Biochemist: The surface in question on the co-chaperonin GroES is a patch of strands flanked by loops, and a 90-residue minibinder covers it. These are the starting sequences.
Target, GroES: MSFRPLHDRILVRRVDSEEKTKGGIIIPDTAKEKPQEGEVIAVGPGARNDAGQIQPLDVKVGDRILFGKWSGTEIKINGEDLLIMKESDVMGVIEARVAEKIAA
Starting binder: HPSAAERASEEEAERARHQIANAMDLLQDLVDTLKVAGPGERENIKILGRALAETIREEPVLRDFLENGEGPDAREFRRNFRELLRLIAQ

A model of the two together, with the target as the first chain:
């Protein structure tokens, strides 16, 4: 995918925190009202400040993020359901799985 | 004290308001950007514009607001939706 979001927006793929793609499809719909988890697959160049300078995003491609249950707009790109949201919708960046392994 | 049914109804309304607000914000941003975009960025922005237009037509809350909504926000939403369609057709 070569799509790039505008300004301080990011493109996010939802990720089941309980890995229910294998057999837990029934439960995810009721969980949509809780904070959600996703992977950042594209980031915008950053918002322009009053001086015309680009303020790059702190969130990066590949980051695993937590965001509000009502954040963003669902869009479909190349048949894939994705979310586009502002960086300000991000509640936090979840540590990479490598960091998780080290902490274990 | 609101009942469980009243809390569920209030939450659904809150969700709808956020969905509408998020779509309005993105729609305005796309319209404003397309008006000033150079040739190099126009095609990328049009891809997002087409995807948003499709979402607005397909999502029941957004479609209802577009078609039946009242007040200044709904009028602005319709105006920007028409403008988006015009800009992506250029």
């Amino acid at each position: 995918m070569s799509f790039r979001p505008l300004h301080d927006r990011i493109l996010v793929r939802r990720v089941d925190s309980e890995e229910k793609t294998k057999g837990g499809i029934i439960i995810p719909d009721t969980a949509k009202e809780k904070p959600q988890e996703g992977e950042v697959i594209a980031v915008g160049p950053g918002a322009r400040n009053d001086a015309g300078q680009i303020q790059p995003l702190d969130v990066k491609v590949g980051d695993r993020i937590l965001f509000g249950k009502w954040s963003g707009t669902e869009i479909k790109i190349n048949g894939e359901d994705l979310l586009i949201m502002k960086e300000s919708d991000v509640m936090g960046v979840i540590e990479a799985r490598v960091a998780e392994k080290i902490a274990a | 004290h609101p009942s469980a049914a009243e809390r569920a109804s209030e939450e659904e309304a809150e969700r709808a308001r956020h969905q509408i607000a998020n779509a309005m914000d993105l729609l305005q941003d796309l319209v404003d950007t397309l008006k000033v975009a150079g040739p190099g960025e126009r095609e990328n922005i049009k891809i997002l514009g087409r995807a948003l237009a499709e979402t607005i037509r397909e999502e029941p809350v957004l479609r209802d607001f577009l078609e039946n909504g009242e007040g200044p926000d709904a009028r602005e939403f319709r105006r920007n939706f028409r403008e988006l369609l015009r800009l992506i057709a250029q």
Which binder residues meet that surface?

Structural biologist: Two helices do nearly all of it. On helix 1, E11, E14, R15 and H18 lie against the target's W70, and E11 also pairs with K69. N22 hydrogen-bonds to the backbone of W70 and G72. Further along, D25 and D29 form salt bridges with R9, L26 sits on R9, T73 and I84, and L30 and T33 reach L6. On helix 2, N44 hydrogen-bonds to the backbone of R4, I45 touches L6, I47 and L48 cover F3, and T55 hydrogen-bonds to the backbone of E74. All of this, including every outcome below, comes from computed structures and a computed judgement of the interface, not from measurement.

Biochemist: Take I45A, on helix 2. The isoleucine rests on target L6. What does alanine do?

Structural biologist: The variant comes out ahead in the prediction, so A45 joins the parent sequence. A45 itself has no steady contact, while its neighbour N44 now also lies against R4. A smaller side chain may let the neighbour settle closer, though that is an inference, and the contacts alone don't fully explain the gain.

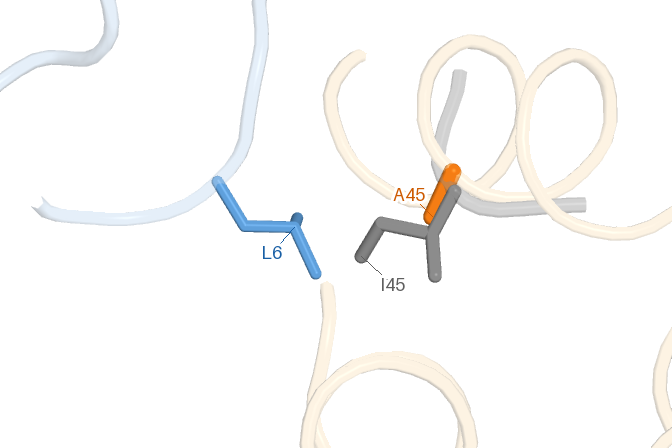
Close-up of I45A, with the old side chain in gray, the new one in orange and target residue L6 in blue. These views use one predicted model apiece and draw its polar contacts as dashes; the text counts only contacts that most of the models share.

Biochemist: Next is N44D. The asparagine hydrogen-bonds to the backbone of target R4 and lies against its side chain.

Structural biologist: Predicted affinity is lower, and the parent keeps N44. D44 forms a salt bridge with R4 in place of the hydrogen bond. Opposite charges should suit each other, so the contacts don't explain the setback.

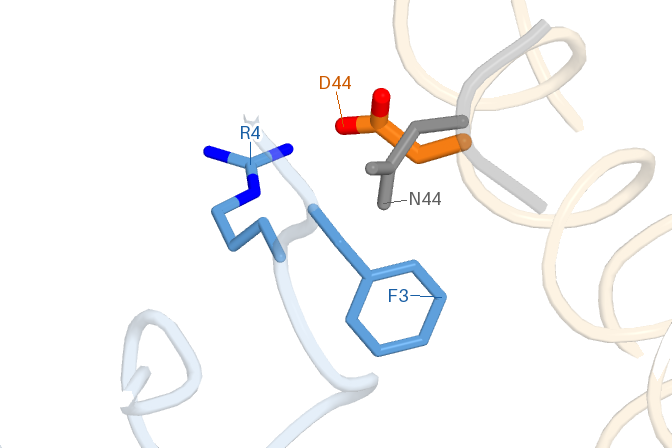
Close-up of N44D beside target residues F3 and R4.

Biochemist: Now three changes together: H18F, N44Q and E54I. H18 lies on target W70, N44 holds R4 as before, and E54 only grazes K76.

Structural biologist: The set is predicted to be badly damaging, and the parent is unchanged. F18 still covers W70, Q44 moves over to F3, and I54 finds no steady partner. One inference is that I54 gives up a negative charge near K76 for an oily side chain with nothing to cover. The three changes can't be separated, though.

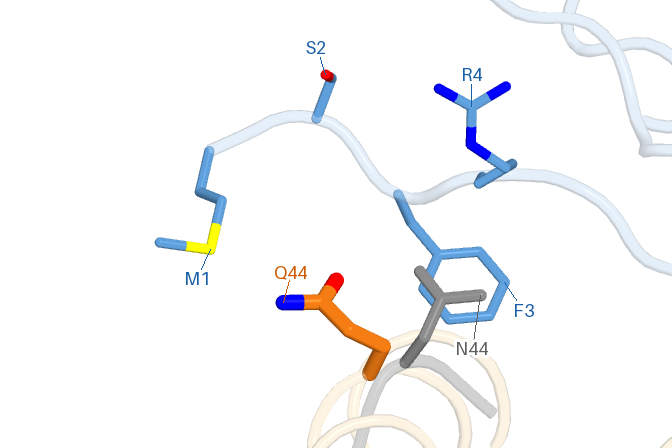
Close-up of N44Q beside target residues M1, S2, F3 and R4.

Biochemist: What about L30S with N44Y? L30 covers target L6, and N44 has its usual hold on R4.

Structural biologist: This variant falls far behind in the prediction, and neither change is kept. S30 loses L6, and Y44 touches S2 instead of R4. Serine is small and polar, so it is probably a poor partner for the oily L6, but the tyrosine may share the blame.

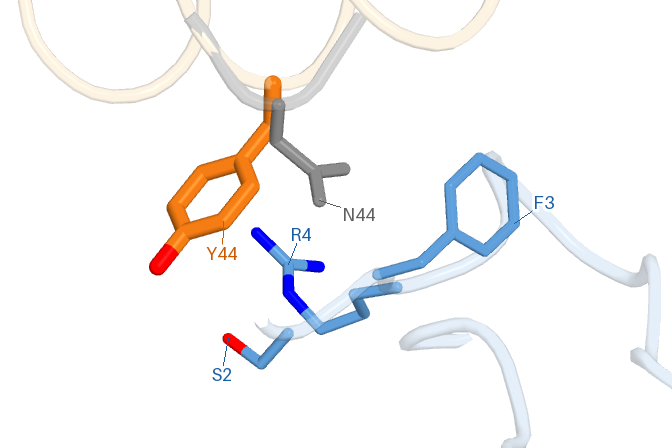
Close-up of N44Y beside target residues S2, F3 and R4.

Biochemist: Then L26E, A51Q and T55Q. L26 sits on target R9, T73 and I84. A51 is just within reach of I75, K76 and I77, and T55 hydrogen-bonds to the backbone of E74.

Structural biologist: Together they are predicted to weaken binding severely, and the parent stands. The predicted complex is too uncertain to read any new contacts from it. A plausible inference is that L26E puts a charge where an oily side chain had met I84, but no single change can be singled out.

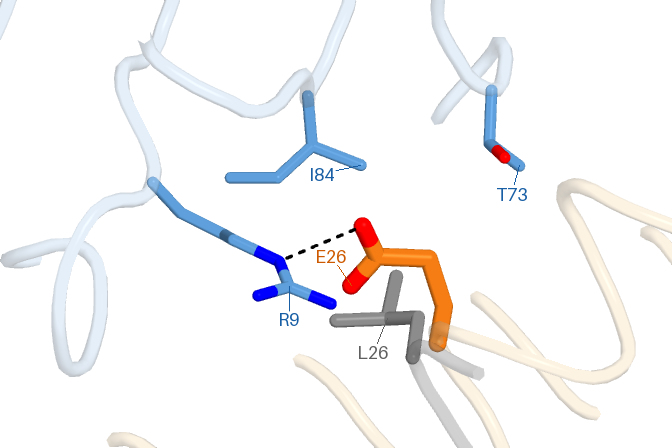
Close-up of L26E beside target residues R9, T73 and I84.

Biochemist: Consider D29E with T55K. D29 forms a salt bridge with target R9, and T55 still bonds to the backbone of E74.

Structural biologist: The pair is predicted to be advantageous, and both changes enter the parent sequence. E29 keeps the R9 salt bridge, adds a hydrogen bond to H7 and touches L6, despite sitting near the like-charged D8. K55 forms a salt bridge with E74, while D25 loses its own with K86. Lysine's positive charge probably suits E74, but the gain belongs to the pair.

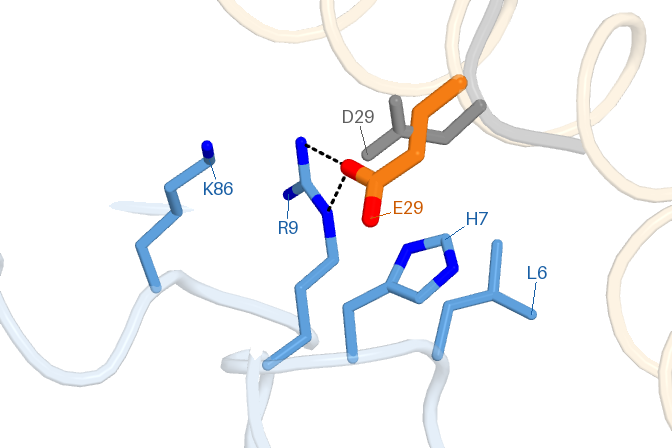
Close-up of D29E beside target residues L6, H7, R9 and K86.

Biochemist: With that parent, N44D can be asked again. N44 still hydrogen-bonds to the backbone of R4 and lies against it.

Structural biologist: This time the change is tolerated, with predicted affinity about level, and N44 stays in the parent. D44 still touches R4 but shows no hydrogen bond to it, while the binder's E41 gains one to target H7. The gain and the loss may roughly cancel.

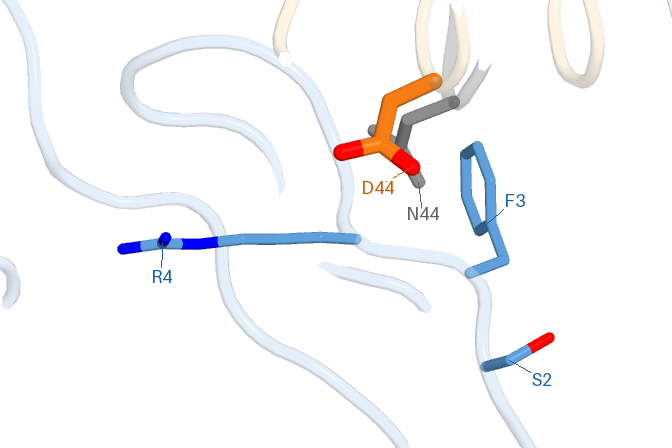
Close-up of N44D in the newer parent, beside target residues S2, F3 and R4.

Biochemist: Try E41F, A45Y and I47H, all on helix 2. E41 has no steady contact, A45 grazes target L6, and I47 covers M1 and F3.

Structural biologist: Binding is predicted to weaken greatly, so the parent is unchanged. F41 lies on R4, and Y45 hydrogen-bonds to R4 and covers L6. H47 leaves M1 and F3 and only brushes I77 and N78. Histidine is more polar than isoleucine, which may cost the oily contact with F3. The new contacts of the other two don't make up for whatever is lost.

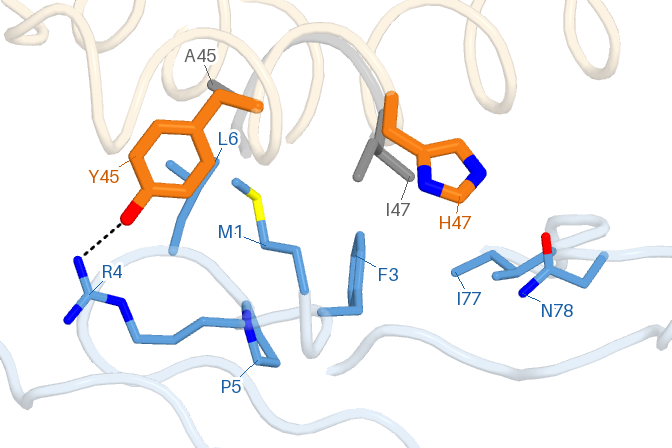
Close-up of I47H and A45Y beside target residues M1, F3, R4, P5, L6, I77 and N78.

Biochemist: L30I is a single change on helix 1. L30 covers target L6.

Structural biologist: The prediction puts it level with the parent, which keeps L30. I30 touches L6 only lightly. Both side chains are oily and equal in size, which probably explains why so little changes.

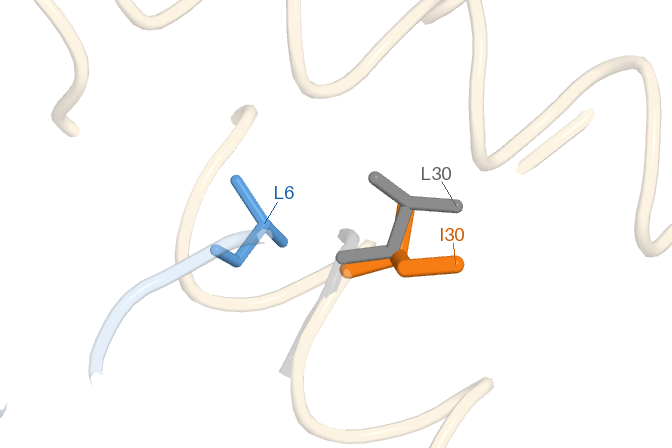
Close-up of L30I beside target residue L6.

Biochemist: Next, E11D, L30G and I47V. E11 pairs with target K69 and lies on W70, L30 covers L6, and I47 covers M1 and F3.

Structural biologist: The variant comes out far behind in the prediction, and none of it is kept. D11 loses K69 and only grazes K32 and W70, and G30 hardly meets L6. V47 keeps both of its partners, but L48 loses I84. Aspartate is shorter than glutamate, so it may not reach K69. How the damage divides among the three is unknown.

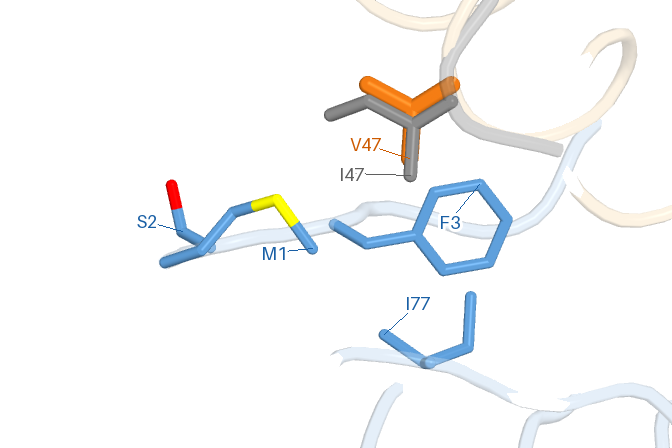
Close-up of I47V beside target residues M1, S2, F3 and I77.

Biochemist: Here are three aromatic changes: R15W, N22Y and N44Y. R15 lies on target W70, N22 hydrogen-bonds to the backbone of W70 and G72, and N44 does the same at R4.

Structural biologist: Predicted affinity is much lower, and the parent stays. W15 still covers W70, and Y44 touches F3 and R4. Y22 lies on S71 and G72 without the hydrogen bonds, and E29, L30 and L48 all lose contact with L6. Tyrosine may be too large to sit as N22 did, although the three changes act together.

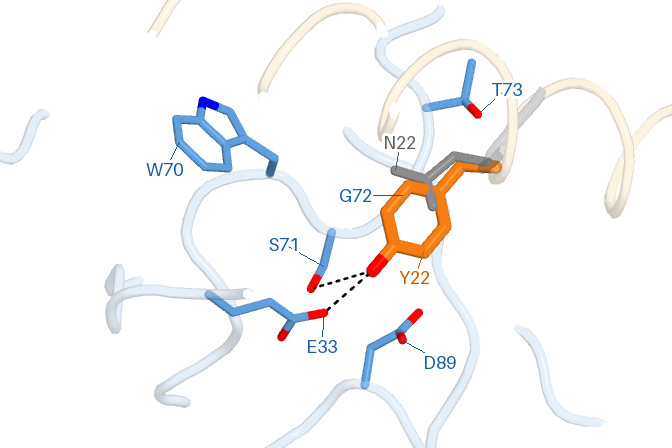
Close-up of N22Y, with the old binder laid onto the new pose, beside target residues E33, W70, S71, G72, T73 and D89.

Biochemist: What of E29D, T33E and K55R? E29 holds target R9 and H7 and touches L6, T33 also covers L6, and K55 pairs with E74.

Structural biologist: This set comes out behind in the prediction, so the parent keeps all three residues. D29 retains only the R9 salt bridge. E33 still touches L6, R55 pairs with E74 and adds a hydrogen bond to its backbone, and D25 regains K86. The shorter aspartate probably gives up H7, which would fit the loss without proving it.

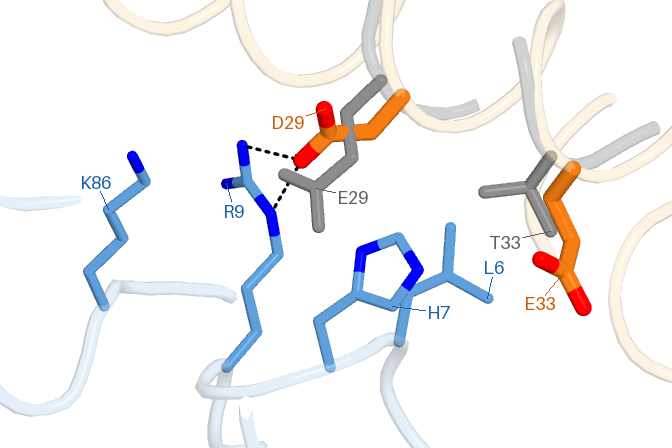
Close-up of E29D and T33E beside target residues L6, H7, R9 and K86.

Biochemist: Now A23V, E29I and L30F on helix 1. A23 grazes target T73, E29 holds R9 and H7, and L30 covers L6.

Structural biologist: Together they are predicted to be highly damaging, and the parent is unchanged. V23 still grazes T73, I29 touches L6 and H7, and F30 covers L6. Elsewhere H18 loses W70, and N22 loses both hydrogen bonds. Isoleucine has no charge to offer R9, a likely part of the cost.

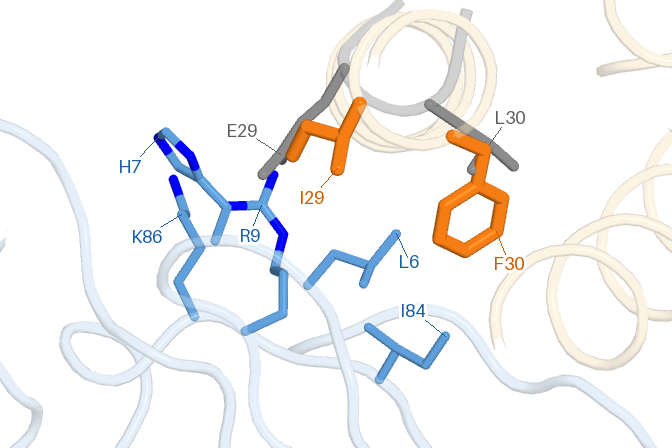
Close-up of E29I and L30F beside target residues L6, H7, R9, I84 and K86.

Biochemist: And E29L, N44Y and I47E? The old residues hold R9 and H7, the backbone of R4, and M1 with F3, in that order.

Structural biologist: Binding is again predicted to be much weaker, and the parent stands. L29 touches H7 and R9 without a salt bridge, Y44 lies on R4 without the hydrogen bond, and E47 keeps F3 but not M1. D25 regains K86, yet L26 loses R9 and L30 loses L6. A charged glutamate is probably a poor match for the oily F3, but the trio can't be untangled.

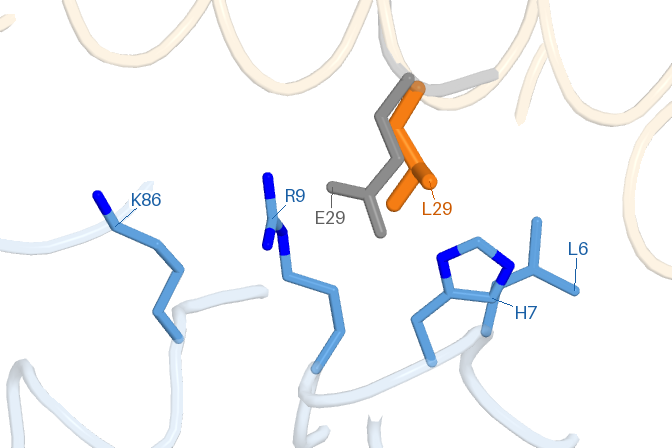
Close-up of E29L beside target residues L6, H7, R9 and K86.

Biochemist: Consider D25E, L30I and N44D together. D25 grazes target R9, L30 covers L6, and N44 holds R4.

Structural biologist: The combination is predicted to strengthen binding, and all three changes join the parent sequence. E25 comes near both R9 and K86, and I30 brushes L6. D44 hydrogen-bonds to the backbone of R4, E41 bonds to H7, and A45 now covers L6. L30I and N44D are each neutral alone in the previous parent, so the gain comes from D25E or from the combination. Glutamate's extra length may help it approach K86.

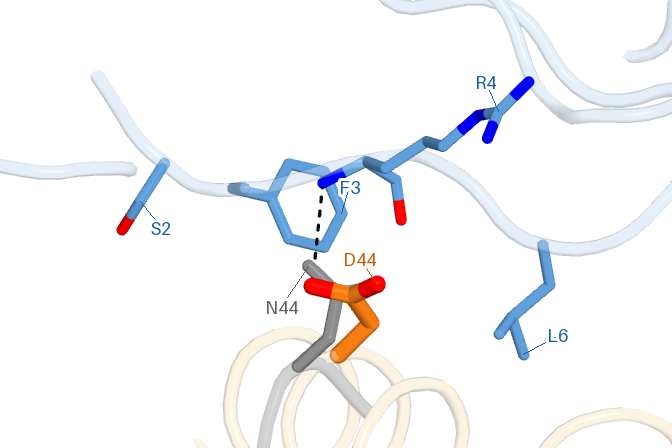
Close-up of N44D, made with D25E and L30I, beside target residues S2, F3, R4 and L6.

Biochemist: Now E25D, T33Y and D44N. E25 grazes target R9 and K86, T33 covers L6, and D44 holds R4.

Structural biologist: The variant falls behind in the prediction, and the parent keeps E25, T33 and D44. D25 is near R9 only, Y33 still covers L6, and N44 bonds to the backbone of R4 while leaning on F3. L26 gains I84, but E41 loses H7 and A45 loses L6. The shorter aspartate probably falls short of K86, though any of the three could matter.

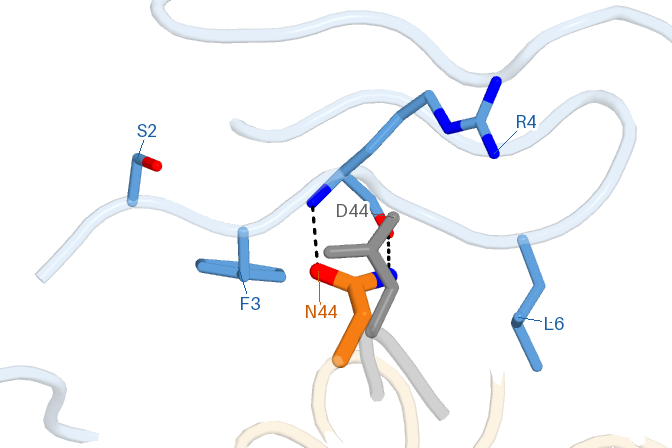
Close-up of D44N beside target residues S2, F3, R4 and L6.

Biochemist: Then R15K, A51G and L52F. R15 lies on target W70, A51 touches I75, and L52 grazes T73 and I75.

Structural biologist: Predicted affinity is lower, and the parent is unchanged. K15 still covers W70, G51 forms a backbone-to-backbone hydrogen bond with K76, and F52 lies on T73 and I75. E25 even pairs with K86, while E14 loses its hydrogen bond to W70 and N22 no longer rests on G72. With contacts both gained and lost, they don't explain the result.

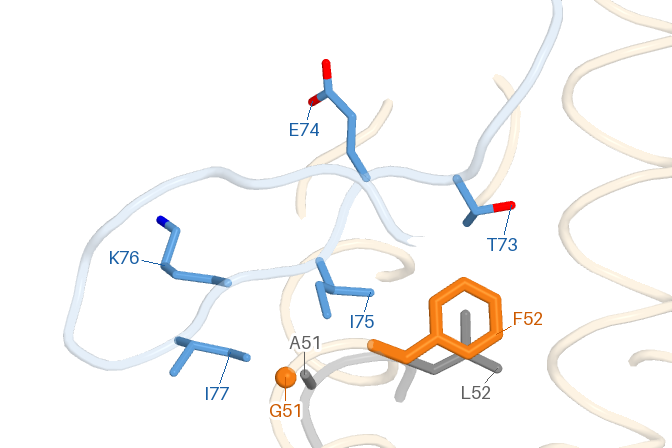
Close-up of A51G and L52F beside target residues T73, E74, I75, K76 and I77.

Biochemist: Which sequence stands as the best overall?

Structural biologist: The parent that gained D25E, L30I and N44D, which also carries I45A, D29E and T55K. It is predicted to bind far better than the starting design, and its modelled interface is confident.
Best design: HPSAAERASEEEAERARHQIANAMELLQEIVDTLKVAGPGEREDAKILGRALAEKIREEPVLRDFLENGEGPDAREFRRNFRELLRLIAQ

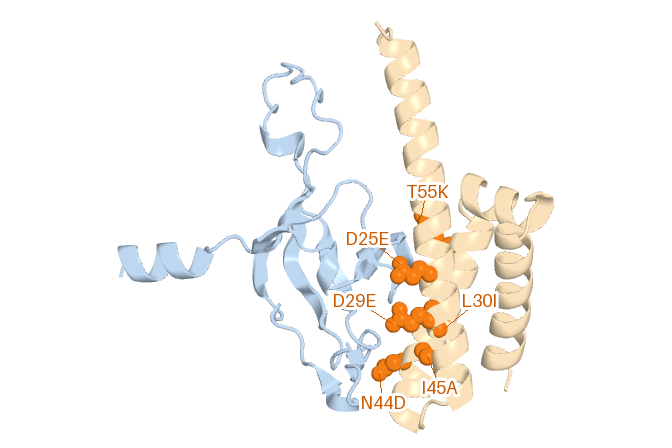
The whole final complex, with the target in pale blue, the binder in pale orange and the side chains that differ from the start as orange spheres.

Biochemist: What, then, does this target want from a binder?

Structural biologist: The predictions favor helix 1 lying along W70, with E11 long enough to pair with K69 and N22 small enough to bond to the backbone of W70 and G72. Position 26 favors an oily leucine. Position 29 favors glutamate, which serves both R9 and H7; aspartate, isoleucine and leucine there all appear in weaker sets. Position 30 accepts leucine or isoleucine, while serine, glycine and phenylalanine appear only in sets that fall far behind.

On helix 2, position 44 favors a compact polar residue near R4. Aspartate's effect depends on the rest of the sequence, and glutamine and tyrosine appear only in poor sets. Alanine suits position 45, oily side chains suit 47 and 48 beside F3, and a positive charge at 55 suits E74.

What to avoid is a charge or polar group facing F3 or L6, a bulky residue at 22, and the loss of the negative charge facing R9. Most of these warnings come from changes made together, so they are leanings to test one at a time, and whether any of these designs really binds remains unknown.